# Nanobody design against a Mucor Man1/Src1-like protein

The target is a Man1/Src1-like C-terminal domain-containing protein from Mucor, possibly a single domain of it.

Target sequence: MNYRYTLKINALMHDIIVELQTKRERHVKYPHVYPSAAVSATHIRSTIVNPTQLSTFEDWQCVLERLDAHPLLRKSMKEEKGDFIEYWEILI

Starting nanobody, numbered sequentially along the chain: QVKLEESGGGLVQAGGSLRLSCAASERLERFYRVAWFRQAPGAEREFVAVIERHRGSTYYADSVKGRFTISRDNAKVTVYLQMNNLKREDTAVYFCAVARLPSTVIRPSLFDYWGQGTQVTVSS

A model of the two together, with the target as the first chain:
């Protein structure tokens, strides 16, 4: 992984973290309106990752490895119509 | 190319326990996910439990949560499903499956290799 690619992935991770922080803040502030701080992996990929032109399968694998390794992130699964969908949230 | 062999199925009374095993022909570390699915007669395959490569995280279908435990032994190249407090609705053919690559959902079509299945029958 070269230096310029690493910078792009780090910037993408920052954008993902900001989104998760935003969702946690609104959940804490208005829990009756926003009962969950979690964001689906499908939403993250489609709205944050894909528009950056870092949208290959290999780019997504790199993002997932960073998410899995991050000490403040928590993955969960939600069953929807027979599928199990990945969700992510930040703890603080 | 990858071979998976399930064992440990059988007939058990409701409230009983069974332990399923899935022996793999390749090291488990080569797969992002190793999962159990099940299929009752006339139904689609449904997800039961998964263990993931990273951190060994486990996830369960709501219908089995608290009763079933997935685990692995990398040295024996085997994944287990401990099934406790079995119910009639747990009657199904149970399949072991592996996926090499991550995805955003768990769905049968995203698993690359499958075992032949082992029958579990829960009686009155």

All structures and changes in binding here come from computation, not measurement.

## The target strands around M77

Step 1 mutates I to F at position 106, in the binder's CDR3. The modeled complex suggests that this loosens binding relative to the starting design. I106 rests against target M77 and F84 and makes a backbone-to-backbone hydrogen bond with F84. The phenylalanine variant cannot be placed reliably, perhaps because the ring is too bulky beside that backbone pairing.

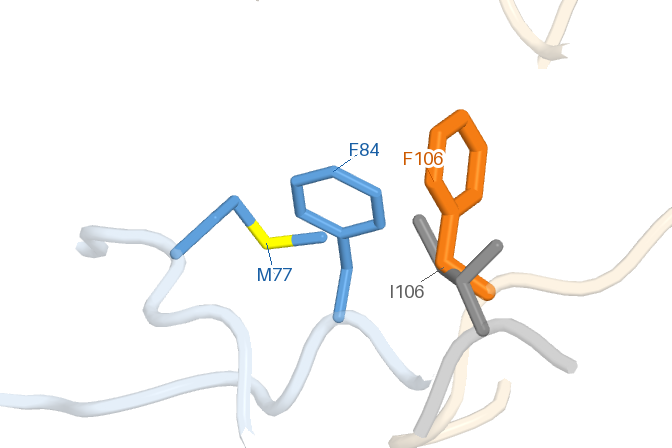
I to F at position 106 near target M77 and F84, with the old side chain gray, the new one orange and target residues blue. Each close-up shows one of several predicted models, with close polar atoms joined by dashes; some don't hold up in repeat predictions, and the text doesn't count them.

Step 2 mutates Y to D at position 59, in CDR2. Against the starting design, this variant wins on predicted affinity by a wide margin and becomes the current lead. Y59 lies across target K75, S76 and M77. D59 gives up K75, keeps the other contacts and hydrogen-bonds to the M77 backbone. Elsewhere, binder Y32 gains a hydrogen bond to target E86, binder E52 settles against target K75, and binder R53 forms a salt bridge with target E65. A short polar side chain probably suits the exposed backbone and lets the neighboring loops seat more closely.

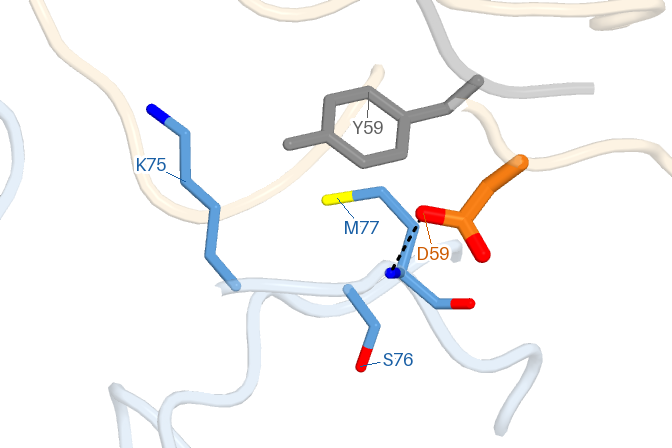
Y to D at position 59, with target K75, S76 and M77.

Step 3 grafts R to H at position 33, in CDR1, onto the current lead, and its predicted grip loosens sharply. R33 forms a salt bridge with target E86, despite sitting near the like charge of target K75. The variant has no dependable bound structure. Histidine is shorter and mostly neutral, so it is unlikely to replace that bridge.

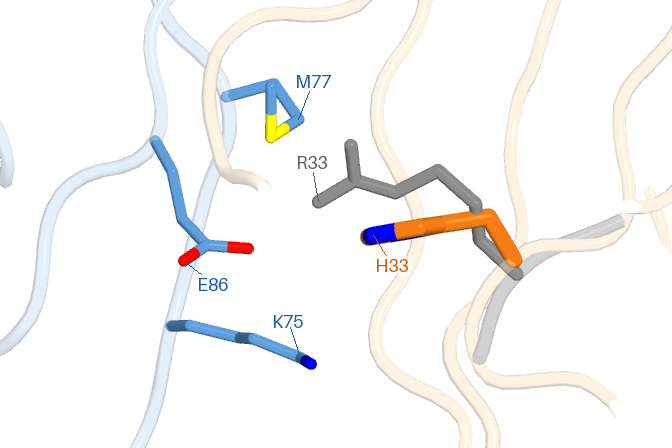
R to H at position 33, laid onto the earlier design's pose, with target K75, M77 and E86.

Step 4 mutates I to S at position 106. The model suggests much weaker binding than the current lead's, and finds no convincing placement. Serine offers little to cover the hydrophobic target residues M77 and F84. Together with the phenylalanine result, this implies a need for a nonpolar side chain of the right size.

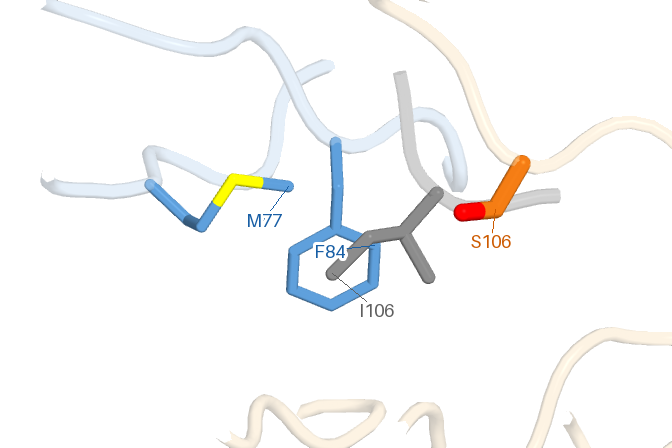
I to S at position 106, with target M77 and F84.

Step 5 combines R to G at position 53, in CDR2, with I to L at position 106. Against the current lead, the pair loses heavily on predicted affinity, and its binding mode is unresolved. Glycine removes the salt bridges from R53 to target E65 and D68, while leucine changes the shape presented to target M77 and F84. Either could be responsible.

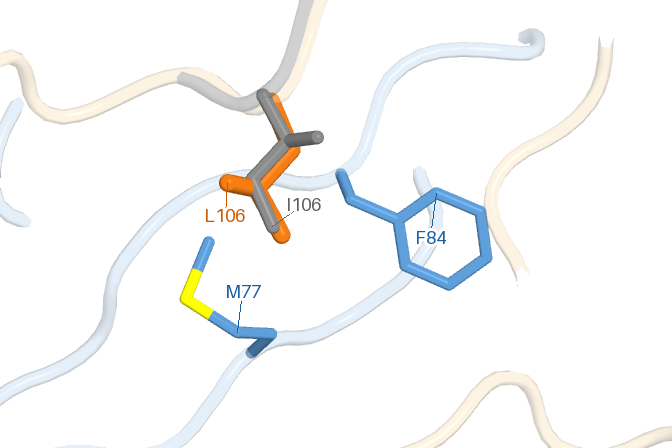
I to L at position 106, with target M77 and F84.

Step 6 puts R to Y at position 33 into the current lead, greatly weakening its modeled grip. No trustworthy complex emerges. Tyrosine is long and can donate a hydrogen bond, but, like histidine, it lacks arginine's dependable positive charge for target E86.

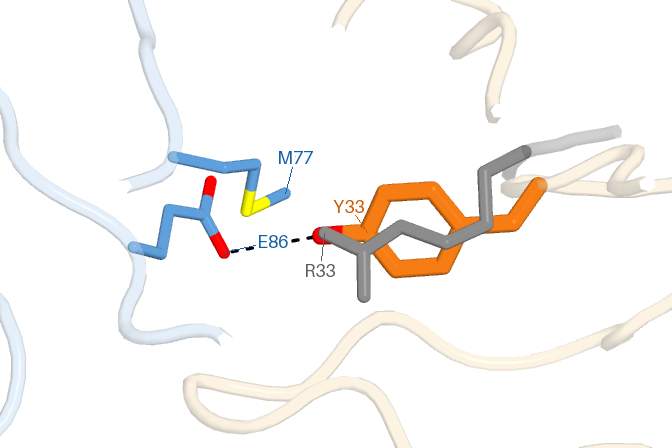
R to Y at position 33, with target M77 and E86.

## CDR3 and the target helices

Step 7 mutates S to T at position 103, in CDR3. The modeled complex suggests tighter binding than the current lead's, and the mutation is carried forward. S103 only grazes target L64 and E86, and T103 grazes just E86, so contacts do not explain the gain. Threonine's branched side chain may help hold the loop in shape.

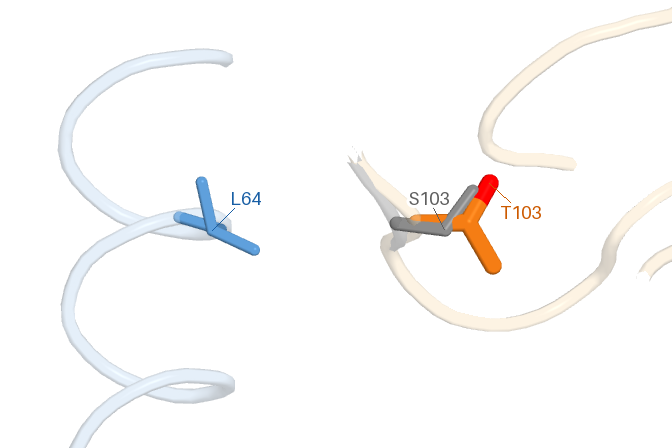
S to T at position 103, with target L64.

Step 8 mutates R to L at position 100, also in CDR3. Against the current lead, it loses on computed affinity. Neither residue touches the target consistently. The variant even gains hydrogen bonds, from binder H54 to target D68 and from binder R55 to the backbone of target H70. The contacts leave this loss unexplained.

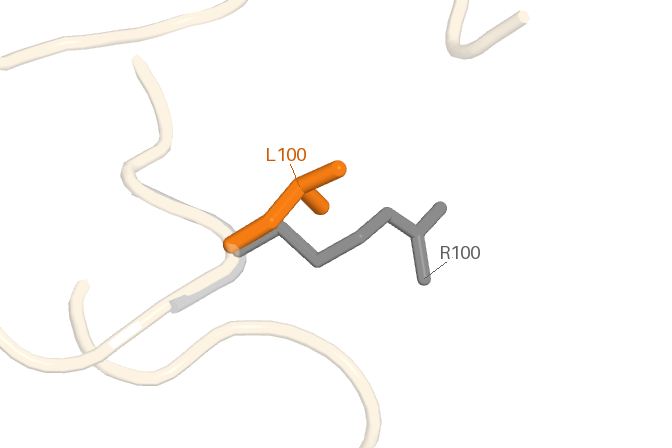
R to L at position 100, with no target residue close enough to be drawn.

Step 9 adds R to T at position 33 and P to S at position 102 to the current lead, and the expected grip becomes far looser. In the lead, R33 bridges to target E86 and leans on M77. P102, in CDR3, nestles against helical target residues Q61, L64 and E65, with a backbone hydrogen bond to Q61. The variant's placement is uncertain. Losing R33 could be enough, given steps 3 and 6, so serine cannot be judged separately.

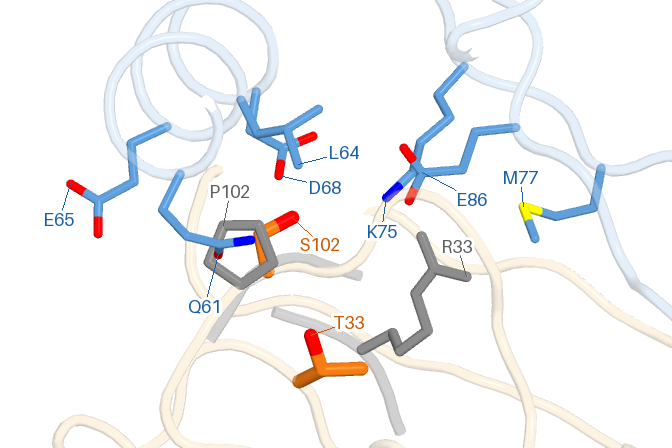
R to T at position 33 and P to S at position 102, with target Q61, L64, E65, D68, K75, M77 and E86.

## CDR2 and CDR3 across the helices and strands

Step 10 pairs H to F at position 54 with D to V at position 59, both in CDR2. Modeling suggests a large drop in binding from the current lead, with no settled complex. H54 sits against target D68 and A69, and D59 hydrogen-bonds to the backbone of target M77. Neither replacement side chain can form hydrogen bonds, which plausibly suits these polar sites poorly, though their effects are not separated.

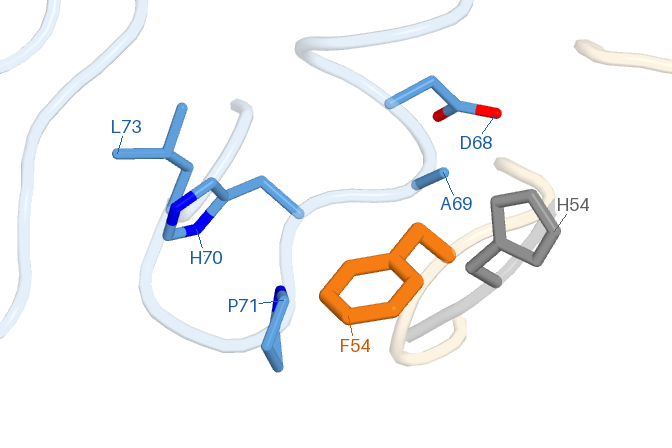
H to F at position 54, laid onto the earlier design's pose, with target D68, A69, H70, P71 and L73.

Step 11 returns to I to F at position 106, now alongside D59 and T103. Against the current lead, it loses badly on predicted affinity and again cannot be positioned with confidence. The changes elsewhere apparently do not make the site over target M77 and F84 any more receptive to a ring.

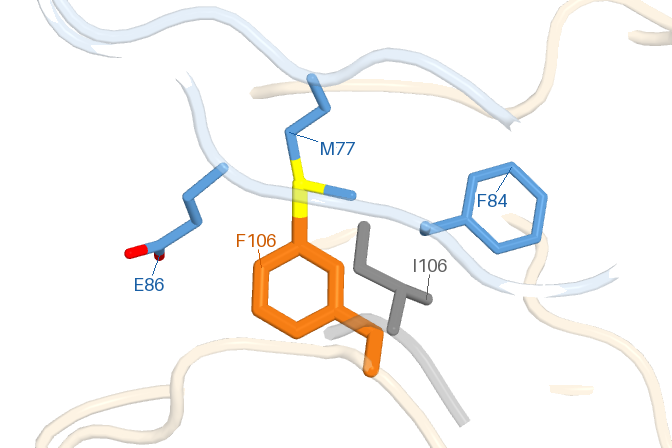
I to F at position 106, with target M77, F84 and E86.

Step 12 grafts L to T at position 101 and P to L at position 102 onto the current lead, loosening its computed grip severely. L101 only brushes target Q61, whereas P102 fits against Q61, L64 and E65. The variant yields no reliable arrangement. Position 102 has more contact to lose and is the likelier cause, but this step does not isolate it.

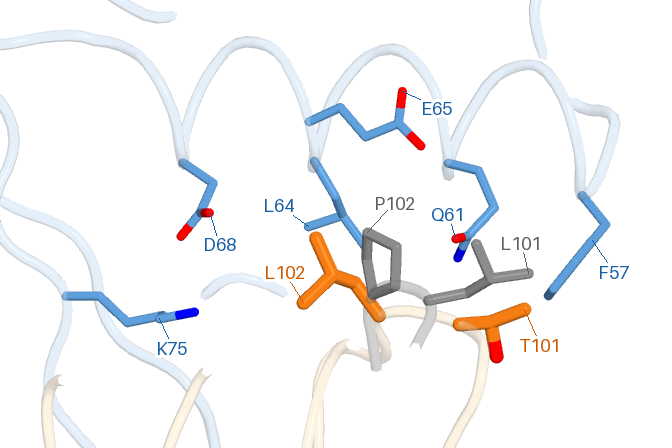
L to T at position 101 and P to L at position 102, with target F57, Q61, L64, E65, D68 and K75.

## Around target D68, R74, K75 and E86

Step 13 combines Y to M at position 32, in CDR1, with S to G at position 57, in CDR2. The model points to much looser binding than the current lead's and leaves the complex ill-defined. Y32 touches target D68 and hydrogen-bonds to K75 and E86, while S57 hydrogen-bonds to the K75 backbone. Both mutations remove a hydroxyl from this polar patch, and either may matter.

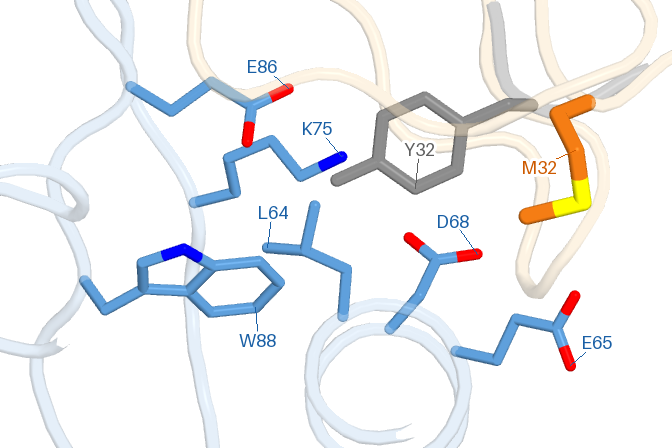
Y to M at position 32, with target L64, E65, D68, K75, E86 and W88.

Step 14 mutates P to R at position 102. Against the current lead, it roughly ties on predicted affinity, and proline stays. Arginine keeps contact with target L64, gives up Q61 and E65, and forms salt bridges with D68 and E86 while approaching the positive K75. Binder Y32 loses its contact with target D68 and its hydrogen bond to E86, and binder R33 is no longer close to target K75. The gains and losses seem to cancel, with arginine taking over partners that Y32 already serves.

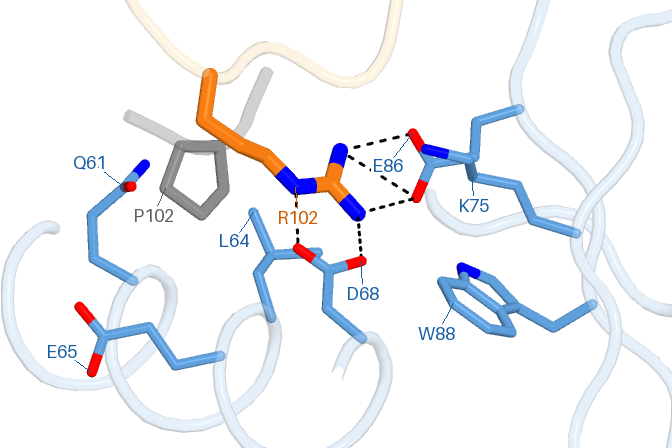
P to R at position 102, with target Q61, L64, E65, D68, K75, E86 and W88.

Step 15 introduces Y to A at position 32 and I to K at position 106, leaving the predicted grip far weaker than the current lead's. No credible docking is found. Alanine cannot reproduce tyrosine's hydrogen bonds to target K75 and E86, and lysine brings a charge to hydrophobic M77 and F84. Either could account for the loss.

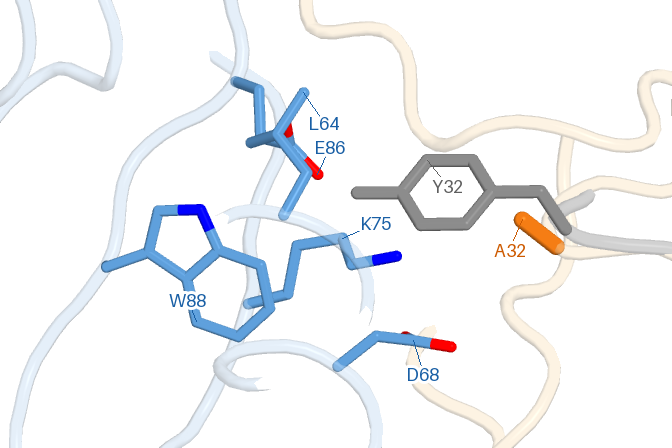
Y to A at position 32, laid onto the earlier design's pose, with target L64, D68, K75, E86 and W88.

Step 16 combines R to V at position 55, in CDR2, with L to R at position 101. The modeled complex suggests tighter binding than the current lead's, and both mutations are kept. R55 hydrogen-bonds to the backbone of target P71 but sits near the like charge of target R74. V55 trades that bond for a snug contact with R74, and binder H54 gains a hydrogen bond to target D68. R101, like leucine, merely skims target Q61. Relief of repulsion is a plausible explanation, but neither mutation is tested alone.

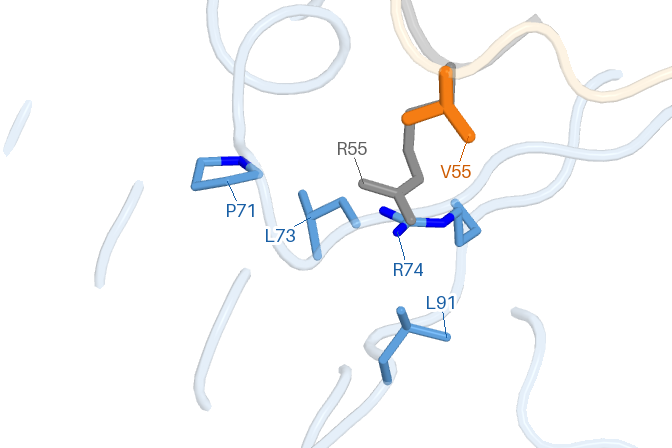
R to V at position 55, with target P71, L73, R74 and L91.

Step 17 mutates Y to H at position 32. Against the current lead, it loses by a large margin on predicted affinity, and its position on the target is unclear. Y32 lies against target D68, K75 and E86 and hydrogen-bonds to K75 and E86. Histidine is also aromatic and polar, but probably too short to reach these partners. A need for both ring and hydroxyl would fit the methionine and alanine variants too.

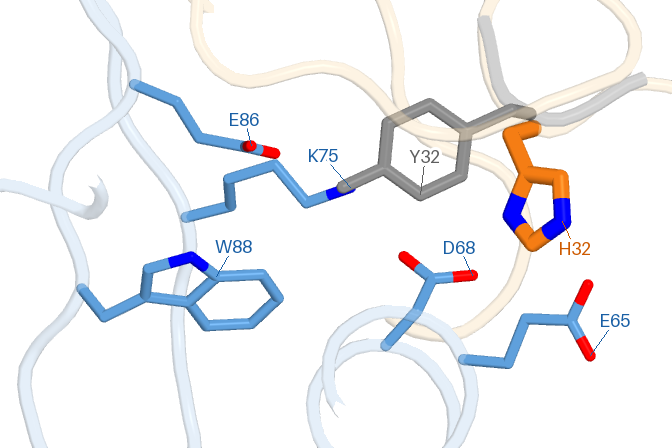
Y to H at position 32, with target E65, D68, K75, E86 and W88.

## What this target wants from a binder

The best design comes from step 16. It carries Y to D at position 59, S to T at position 103, R to V at position 55 and L to R at position 101. Its interface is modeled with confidence, and it is predicted to bind far better than the start.

Final sequence: QVKLEESGGGLVQAGGSLRLSCAASERLERFYRVAWFRQAPGAEREFVAVIERHVGSTDYADSVKGRFTISRDNAKVTVYLQMNNLKREDTAVYFCAVARRPTTVIRPSLFDYWGQGTQVTVSS

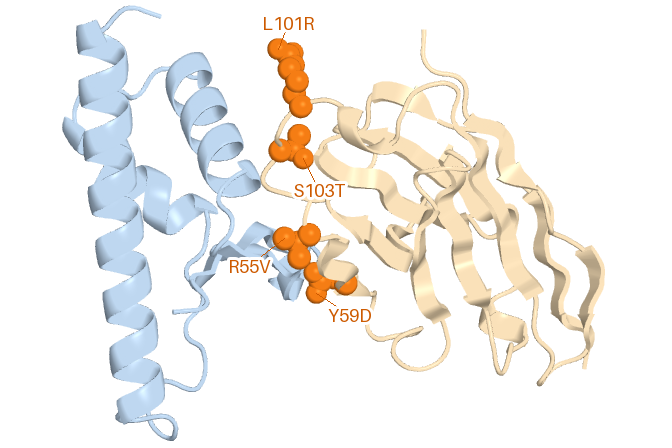
The whole final complex, with the target pale blue, the binder pale orange and side chains that differ from the start as orange spheres.

The predictions favor a CDR3 that pairs with a target strand, through backbone hydrogen bonds from binder T104 to target E86 and from binder I106 to target F84. Isoleucine is the preferred cover for target M77 and F84, with binder F47 also against F84. Nearby, binder V105 meets target I85, and binder R107 bridges to target D83. Binder P102 fits the helix at target Q61 and L64, although arginine does about as well. Threonine at 103 and arginine at 100 are favored despite making little or no contact.

At the charged patch, the models favor tyrosine at binder position 32 for target K75 and E86, and arginine at 33 for E86. Binder E52 pairs with target K75, and binder R53 and H54 serve the acidic helix at target E65 and D68. The largest predicted gain comes from a short, polar aspartate at 59, beside the backbone of target M77. Valine at 55, next to target R74, is supported only together with R101.

The predictions argue most clearly against phenylalanine or serine at binder position 106, histidine or tyrosine at 33, and histidine at 32. Stripping polar groups from CDR2 positions 53, 54, 57 and 59 also looks risky, though that evidence comes only from combined mutations.